Biochemist: The target is the head decoration protein from Vibrio.

Target sequence: MEETEYTPDNSLLSPPVTTRGVIKAGEAFAPLTPLMRDDVDTATLVVWDGTPGTAVAMSARTITDTGADQTSVIYPQGGFRISSVNWPETVVTVKAKRAAFIGSAIYVDDDA

Starting binder sequence: SLEDMRLVAEHERIAREAVAKRRREGASRAAVRNALAVLHRGVKRRAKDKNLVRDFKRKLDRLLRAYQ

The two are predicted to dock like this:
């Protein structure tokens, strides 16, 4: 069985760099979802809640809730097209989207 | 506090809009649950009044239960 990691073509503004991260039990998300550290178990990642400057990674795979922590492929760095990212409902402005990853190795841009 | 009440009220409005949007799109119950969970986390992280957070969670659970 052969599996090749496939990164969506026009979503990345930089070459893909991946690593592994631990996703907290109960999380579910699509690829290209901003992730942040959990407040209680800071070794795990959860979907970013919109708090400026707290997003630290971008999801690379679909995760479904299994009731347990899961190891997944994530992007720890890189540039991503704003229109391709699955932003939280509370985050609507380009200004807020750019603020998500301040202080991390991730940036977002709309090419516009 | 007044700040917490304003925060919760804004997230309640966004939650209803998010559910309505997903109903129009025919989205799954799981997609709705995921969207509401992110809103709950945001309120839980920011609000100091834990009774308001609990009441908000109950409202979200009711929205999800009613989702077709």
């Amino acid at each position: 069985m052969e599996e090749t990691e496939y990164t969506p073509d026009n979503s990345l503004l930089s070459p893909p760099v991946t690593t592994r991260g631990v996703i907290k039990a109960g999380e579910a998300f699509a690829p290209l979802t901003p992730l942040m550290r959990d407040d209680v178990d800071t070794a795990t990642l959860v979907v970013w809640d919109g708090t400026p400057g707290t997003a630290v990674a971008m999801s690379a795979r679909t995760i479904t809730d299994t009731g347990a922590d899961q190891t997944s492929v994530i992007y720890p760095q890189g540039g991503f097209r704003i229109s391709s990212v699955n932003w939280p409902e509370t985050v609507v402005t380009v200004k807020a989207k750019r603020a998500a990853f301040i202080g991390s190795a991730i940036y977002v841009d709309d090419d516009a | 506090s007044l700040e917490d009440m304003r925060l919760v009220a804004e997230h309640e409005r966004i939650a209803r809009e998010a559910v309505a949007k997903r109903r129009r799109e025919g989205a799954s119950r799981a997609a709705v649950r995921n969207a509401l969970a992110v809103l709950h986390r945001g309120v839980k992280r920011r609000a100091k009044d834990k009774n308001l957070v609990r009441d908000f969670k109950r409202k979200l659970d009711r929205l999800l239960r009613a989702y077709q």

Structural biologist: All structures and outcomes here are computed predictions, so real binding may differ.

Biochemist: I need a binder at least as good as the starting one. Does changing methionine 5 to glutamate clear that bar?

Structural biologist: Yes, it is predicted to match it. Neither residue makes a lasting contact with the target from this spot on the binder's first helix. With nothing gained, the starting sequence remains the working design.

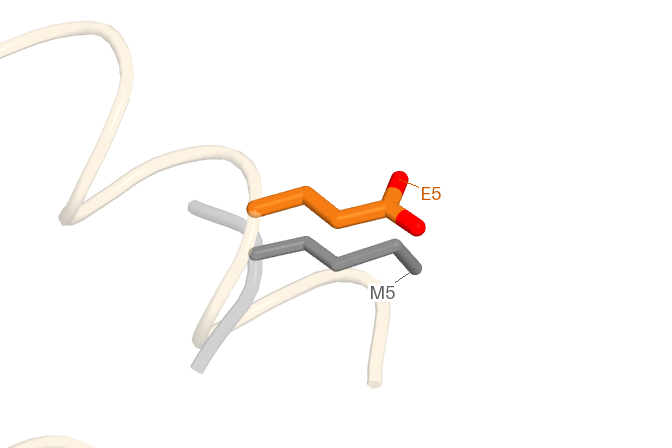
Methionine 5 to glutamate, with the old side chain gray and the new one orange; target residues, blue in other close-ups, are too distant to appear. Dashes in these pictures mark polar contacts in a single prediction; the text counts only contacts that most of the models share.

Biochemist: What happens to binding if we change arginine 41 to alanine?

Structural biologist: Predicted binding gets weaker. From the second helix, Arg41 forms a salt bridge with the target's Glu27, lies against Met36, Val46 and Asp49, and hydrogen-bonds to the Val47 backbone. Alanine lacks the reach and charge for that, and the binder can no longer be placed reliably.

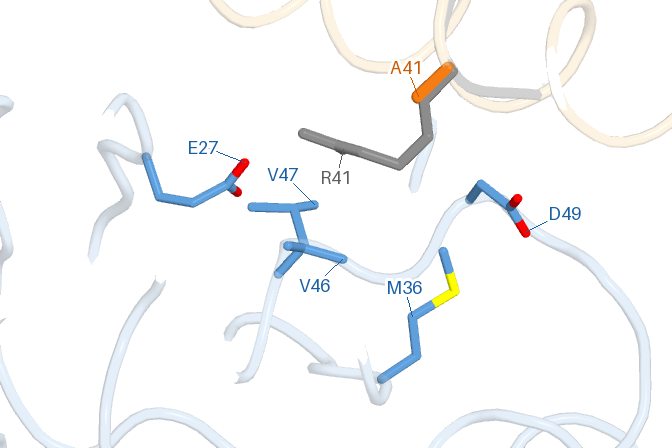
Arginine 41 to alanine, overlaid on the working design's pose, with target Glu27, Met36 and Val47.

Biochemist: Changing arginine 41 to glutamine would impair recognition of the target. True?

Structural biologist: True, recognition is expected to suffer, and no dependable binding arrangement emerges. Glutamine can donate hydrogen bonds, but it is shorter and neutral, so it probably cannot replace the link to the target's Glu27.

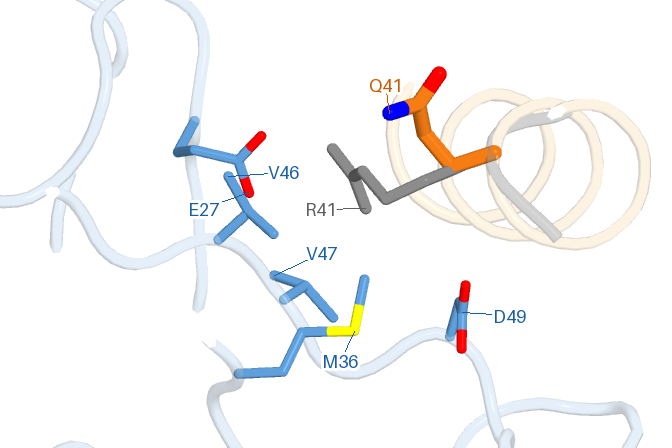
Arginine 41 to glutamine, overlaid on the working design's pose, with target Glu27, Val46 and Asp49.

Biochemist: Can arginine 41 to tyrosine, together with arginine 46 to histidine, be regarded as beneficial?

Structural biologist: No, the pair is predicted to be detrimental, leaving the binder's position uncertain. Its Arg46 only grazes the target's Asp49, Gly50 and Thr51, so losing Arg41 is the likelier cause, though this design does not separate the edits.

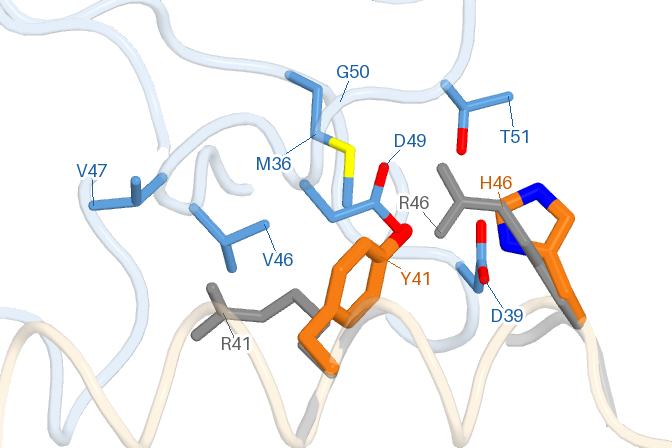
Arginine 41 to tyrosine and arginine 46 to histidine, overlaid on the working design's pose, with target Met36, Asp49 and Thr51.

Biochemist: Does arginine 41 to serine at least match the working design?

Structural biologist: No, it falls short in the prediction, with no clear placement on the target. Serine's small hydroxyl side chain presumably fails as the other replacements do: none offers arginine's length and positive charge.

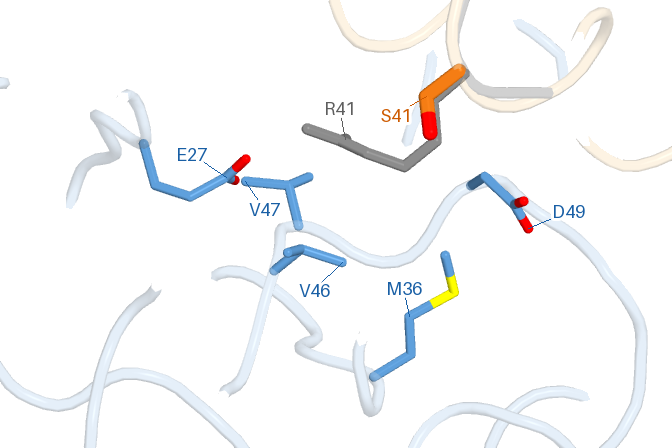
Arginine 41 to serine, overlaid on the working design's pose, with target Glu27, Met36 and Val47.

Biochemist: What happens if we go with valine 38 to alanine and arginine 45 to aspartate?

Structural biologist: Modelled binding weakens, and the complex becomes uncertain. On the second helix, Val38 rests on the target's Val47, while Arg45 forms salt bridges with target Asp39 and Asp49 and leans on Met36 and Thr51. Aspartate may repel those acids, and alanine offers less nonpolar surface, so either edit could contribute.

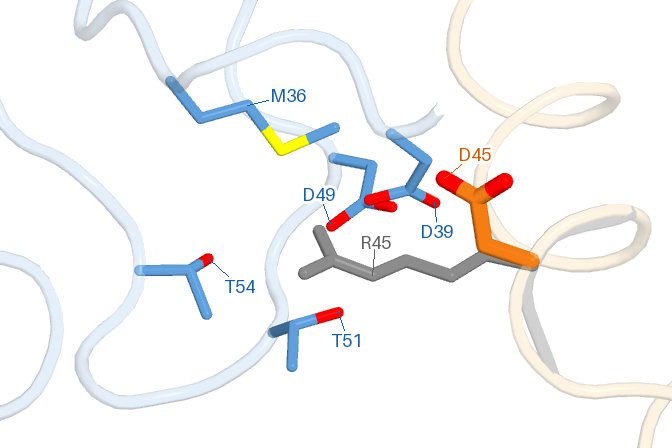
Arginine 45 to aspartate, overlaid on the working design's pose, with target Asp39 and Asp49.

Biochemist: Changing arginine 45 to phenylalanine would impair recognition. True?

Structural biologist: True, according to the prediction, which gives no trustworthy pose. Phenylalanine keeps some bulk but cannot form salt bridges with the target's Asp39 and Asp49, suggesting that this position needs positive charge.

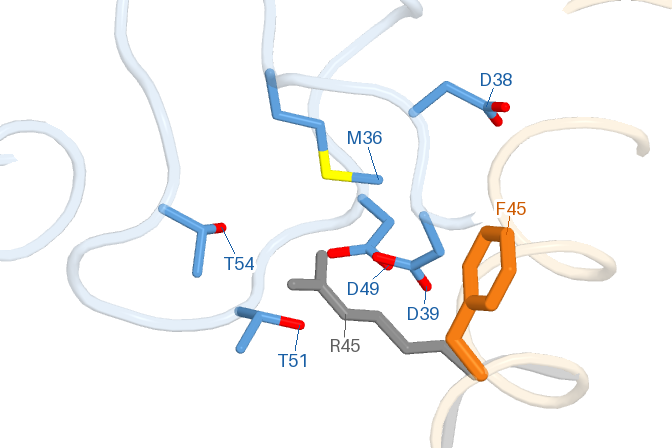
Arginine 45 to phenylalanine, overlaid on the working design's pose, with target Met36, Asp39 and Asp49.

Biochemist: Is alanine 37 to lysine beneficial for engaging the target?

Structural biologist: Yes, the predicted benefit is large. Ala37, on the second helix, has no stable partner. Lysine reaches the target's Glu27 to form a salt bridge and hydrogen-bonds to the Gly26 backbone, so its long, charged side chain apparently puts an idle position to use. Lys37 enters the working design.

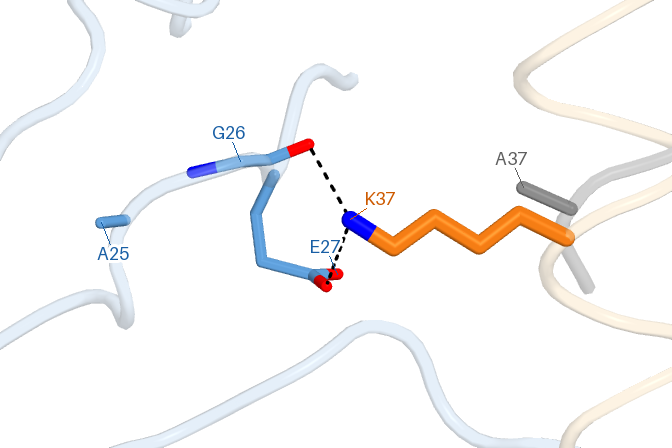
Alanine 37 to lysine, with target Ala25, Gly26 and Glu27.

Biochemist: Does histidine 11 to phenylalanine, with asparagine 34 to glutamine, clear that new bar?

Structural biologist: Yes, but it only matches it in predicted binding. On the first helix, Phe11 sits against the target's Thr90 as histidine does. On the second, Asn34 just brushes target Ala28, whereas Gln34 rests against it and hydrogen-bonds to its backbone and to Glu27. The binder's Arg46 also gains hydrogen bonds to the Asp49 and Gly50 backbones. Why these additions bring no advantage is unclear, and neither edit is kept.

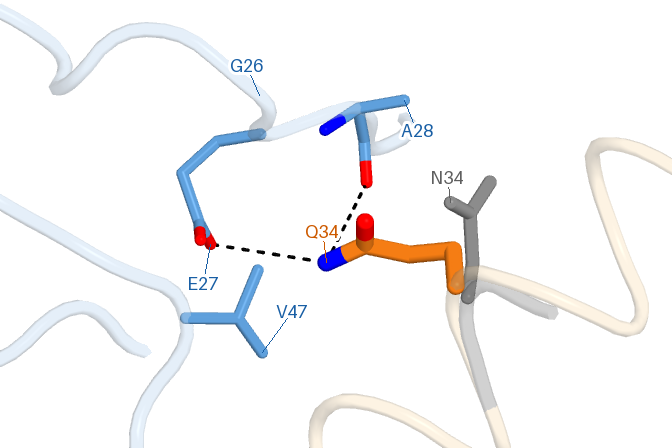
Asparagine 34 to glutamine, with target Glu27 and Ala28.

Biochemist: What happens to binding with arginine 22 to lysine?

Structural biologist: It is expected to weaken. Arg22, on the first helix, forms a salt bridge with the target's Glu89, which lysine hardly reaches. The charge is unchanged, so arginine's extra length and broad guanidinium group probably matter.

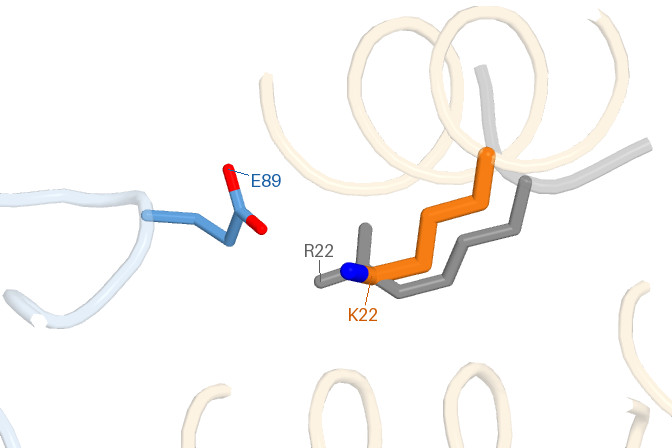
Arginine 22 to lysine, with target Glu89.

Biochemist: Changing glycine 42 to tyrosine would impair recognition. True?

Structural biologist: True, and the predicted loss is large. Gly42, on the second helix, scarcely meets the target's Asp49. Tyrosine presses against it, and binder Asn34 settles onto target Ala28, but binder His11 loses its contact with Thr90. The bulky ring may shift the binder enough to disturb the first helix's fit.

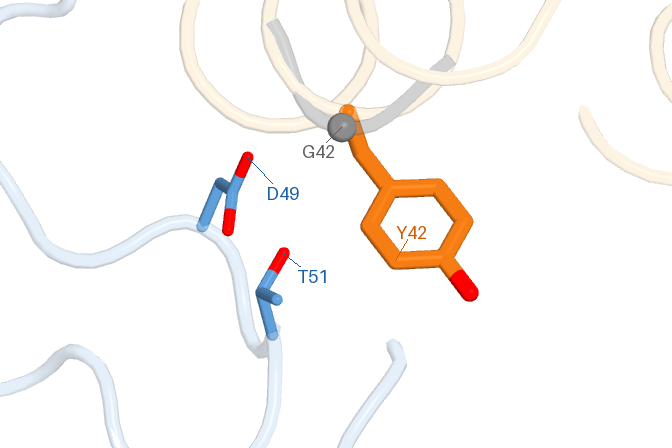
Glycine 42 to tyrosine, with target Asp49 and Thr51.

Biochemist: Can arginine 46 to histidine, by itself, be regarded as beneficial?

Structural biologist: No, here it is computed to be inconsequential. Arg46, on the second helix, only skims the target's Thr51, while histidine lies against it and forms a hydrogen bond. That closer contact brings no evident gain, so the working design stays unchanged.

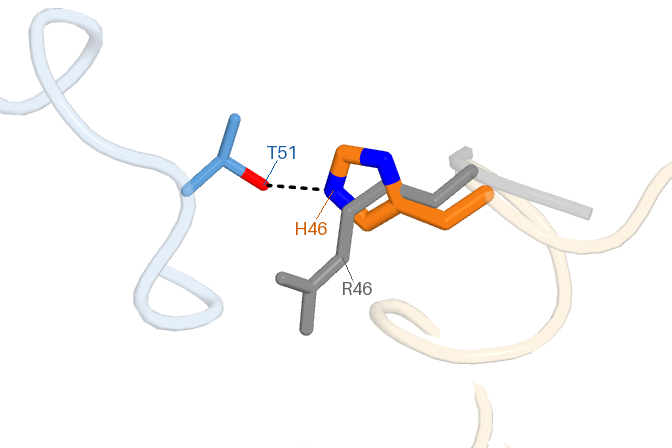
Arginine 46 to histidine, with target Thr51.

Biochemist: Is the valine 38 to threonine design at least as good as the working design?

Structural biologist: No, it is predicted to fall far short. Val38 fits against the target's Val47 and Asp49, whereas threonine makes only glancing contact with those residues, Trp48 and Pro88. The shapes are similar, but a hydroxyl replaces a methyl group, which probably suits the nonpolar Val47 poorly.

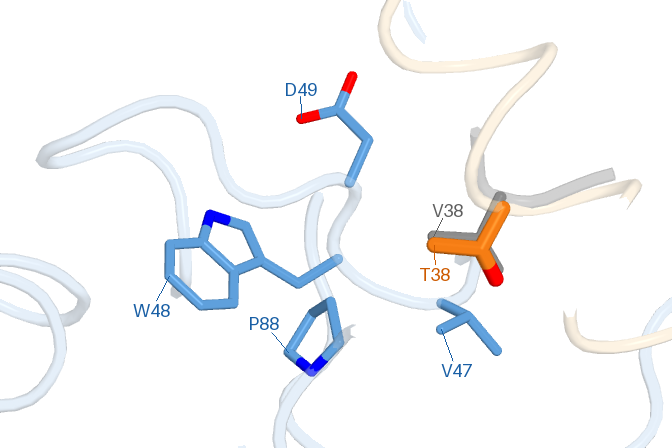
Valine 38 to threonine, with target Val47, Trp48, Asp49 and Pro88.

Biochemist: What happens if we change arginine 22 to leucine?

Structural biologist: Predicted binding gets much weaker, with no convincing placement of the binder. Leucine cannot form the salt bridge to the target's Glu89. Together with the lysine result, this suggests that both charge and reach count.

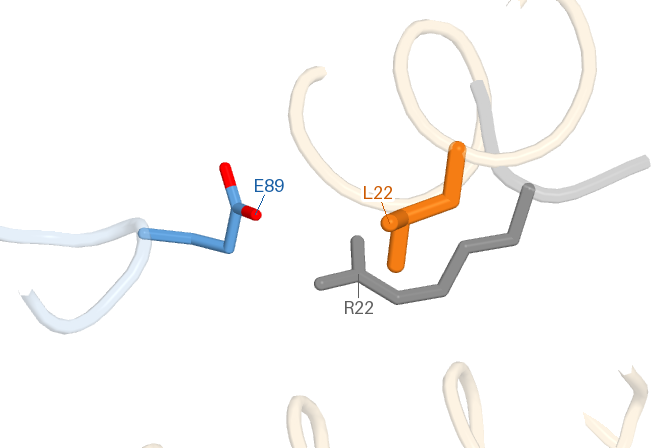
Arginine 22 to leucine, with target Glu89.

Biochemist: Changing glutamate 10 to arginine and asparagine 34 to methionine would impair recognition. True?

Structural biologist: Not true; recognition is predicted to improve. Glu10, on the first helix, has no persistent target contact, but arginine hydrogen-bonds to the backbone of the target's Thr90. Methionine turns a faint contact with target Ala28 into packing against Glu27, Ala28 and Val47, plausibly because it is flexible and nonpolar. Neither edit can be credited alone, and both join the working design.

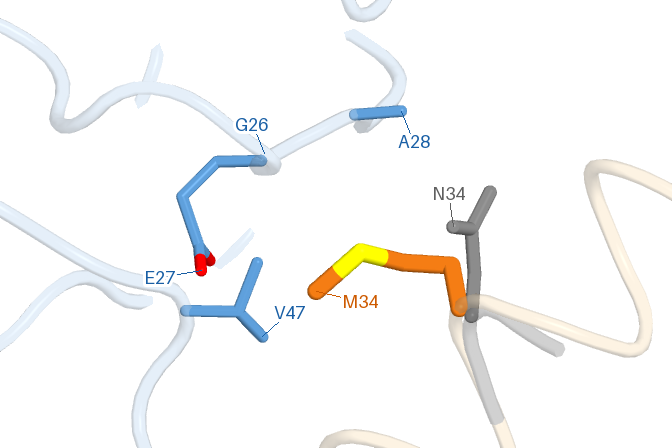
Asparagine 34 to methionine, with target Glu27, Ala28 and Val47.

Biochemist: In this working design, is arginine 46 to histidine beneficial?

Structural biologist: Yes, it is predicted to help. Here Arg46 already lies against the target's Thr51 and hydrogen-bonds to it and to the Gly50 backbone. Histidine keeps only the Thr51 interactions, so the contacts do not explain the gain. The same edit is neutral without Arg10 and Met34 in the binder, suggesting that its value depends on context. His46 is carried forward.

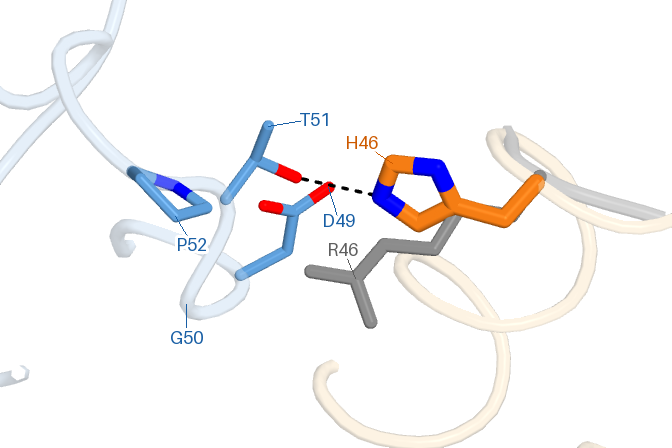
Arginine 46 to histidine, with target Gly50 and Thr51.

Biochemist: Does lysine 37 to arginine meet the standard of the working design?

Structural biologist: Yes, modelled binding is about equal. Arginine keeps the salt bridge with the target's Glu27, rests against Gly26, and moves the backbone hydrogen bond from Gly26 to Ala25. The binder's Arg33 also gains a hydrogen bond to the Gly26 backbone and a salt bridge with target Asp65. Either long, positive residue seems to serve, and Lys37 stays.

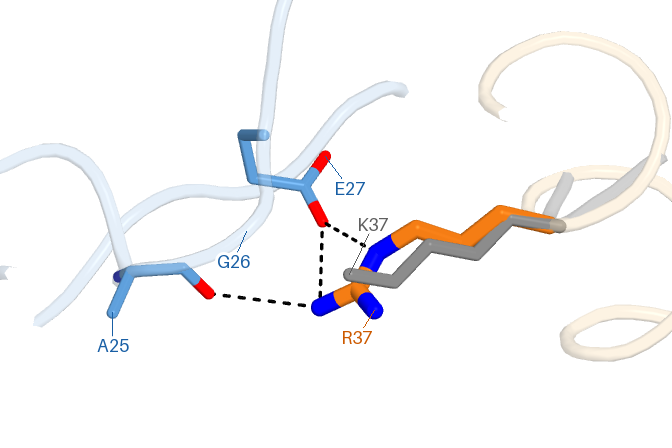
Lysine 37 to arginine, with target Ala25, Gly26 and Glu27.

Biochemist: Which design is best overall?

Structural biologist: The one combining glutamate 10 to arginine, asparagine 34 to methionine, alanine 37 to lysine and arginine 46 to histidine. It is predicted to bind far better than the starting design, with a confidently modelled interface.

Final binder sequence: SLEDMRLVARHERIAREAVAKRRREGASRAAVRMALKVLHRGVKRHAKDKNLVRDFKRKLDRLLRAYQ

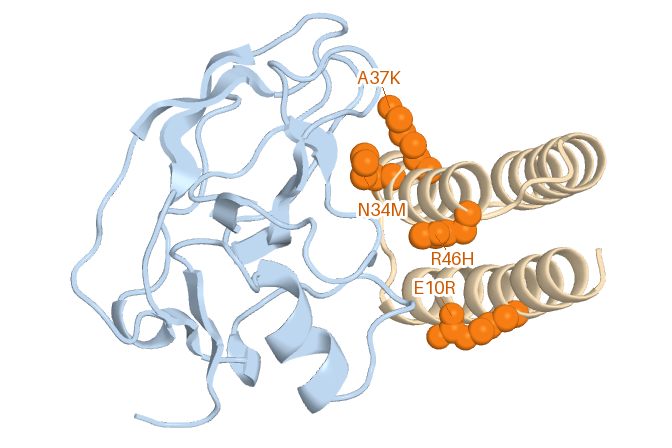
The whole final complex, with the target pale blue, the binder pale orange and side chains that differ from the start as orange spheres.

Biochemist: So what does this target want from a binder?

Structural biologist: The predictions favor long, positive side chains facing its acidic loops: arginine at binder position 22 for Glu89, arginine at 41 and lysine or arginine at 37 for Glu27, and arginine at 45 for Asp39 and Asp49.

They also favor close packing around those charges. The binder's Val38 and Met34 cover the target's Val47, while its His11, Ile14 and Ala18 lie along the target loop bearing Glu89 and Thr90. Binder Arg10 reaches that loop's backbone and is favored jointly with Met34. With both present, histidine is preferred at 46, beside the target's Thr51.

The predictions argue against replacing the arginines at 22, 41 or 45, even with lysine at 22, against a polar side chain at 38, and against a bulky one in place of the binder's Gly42.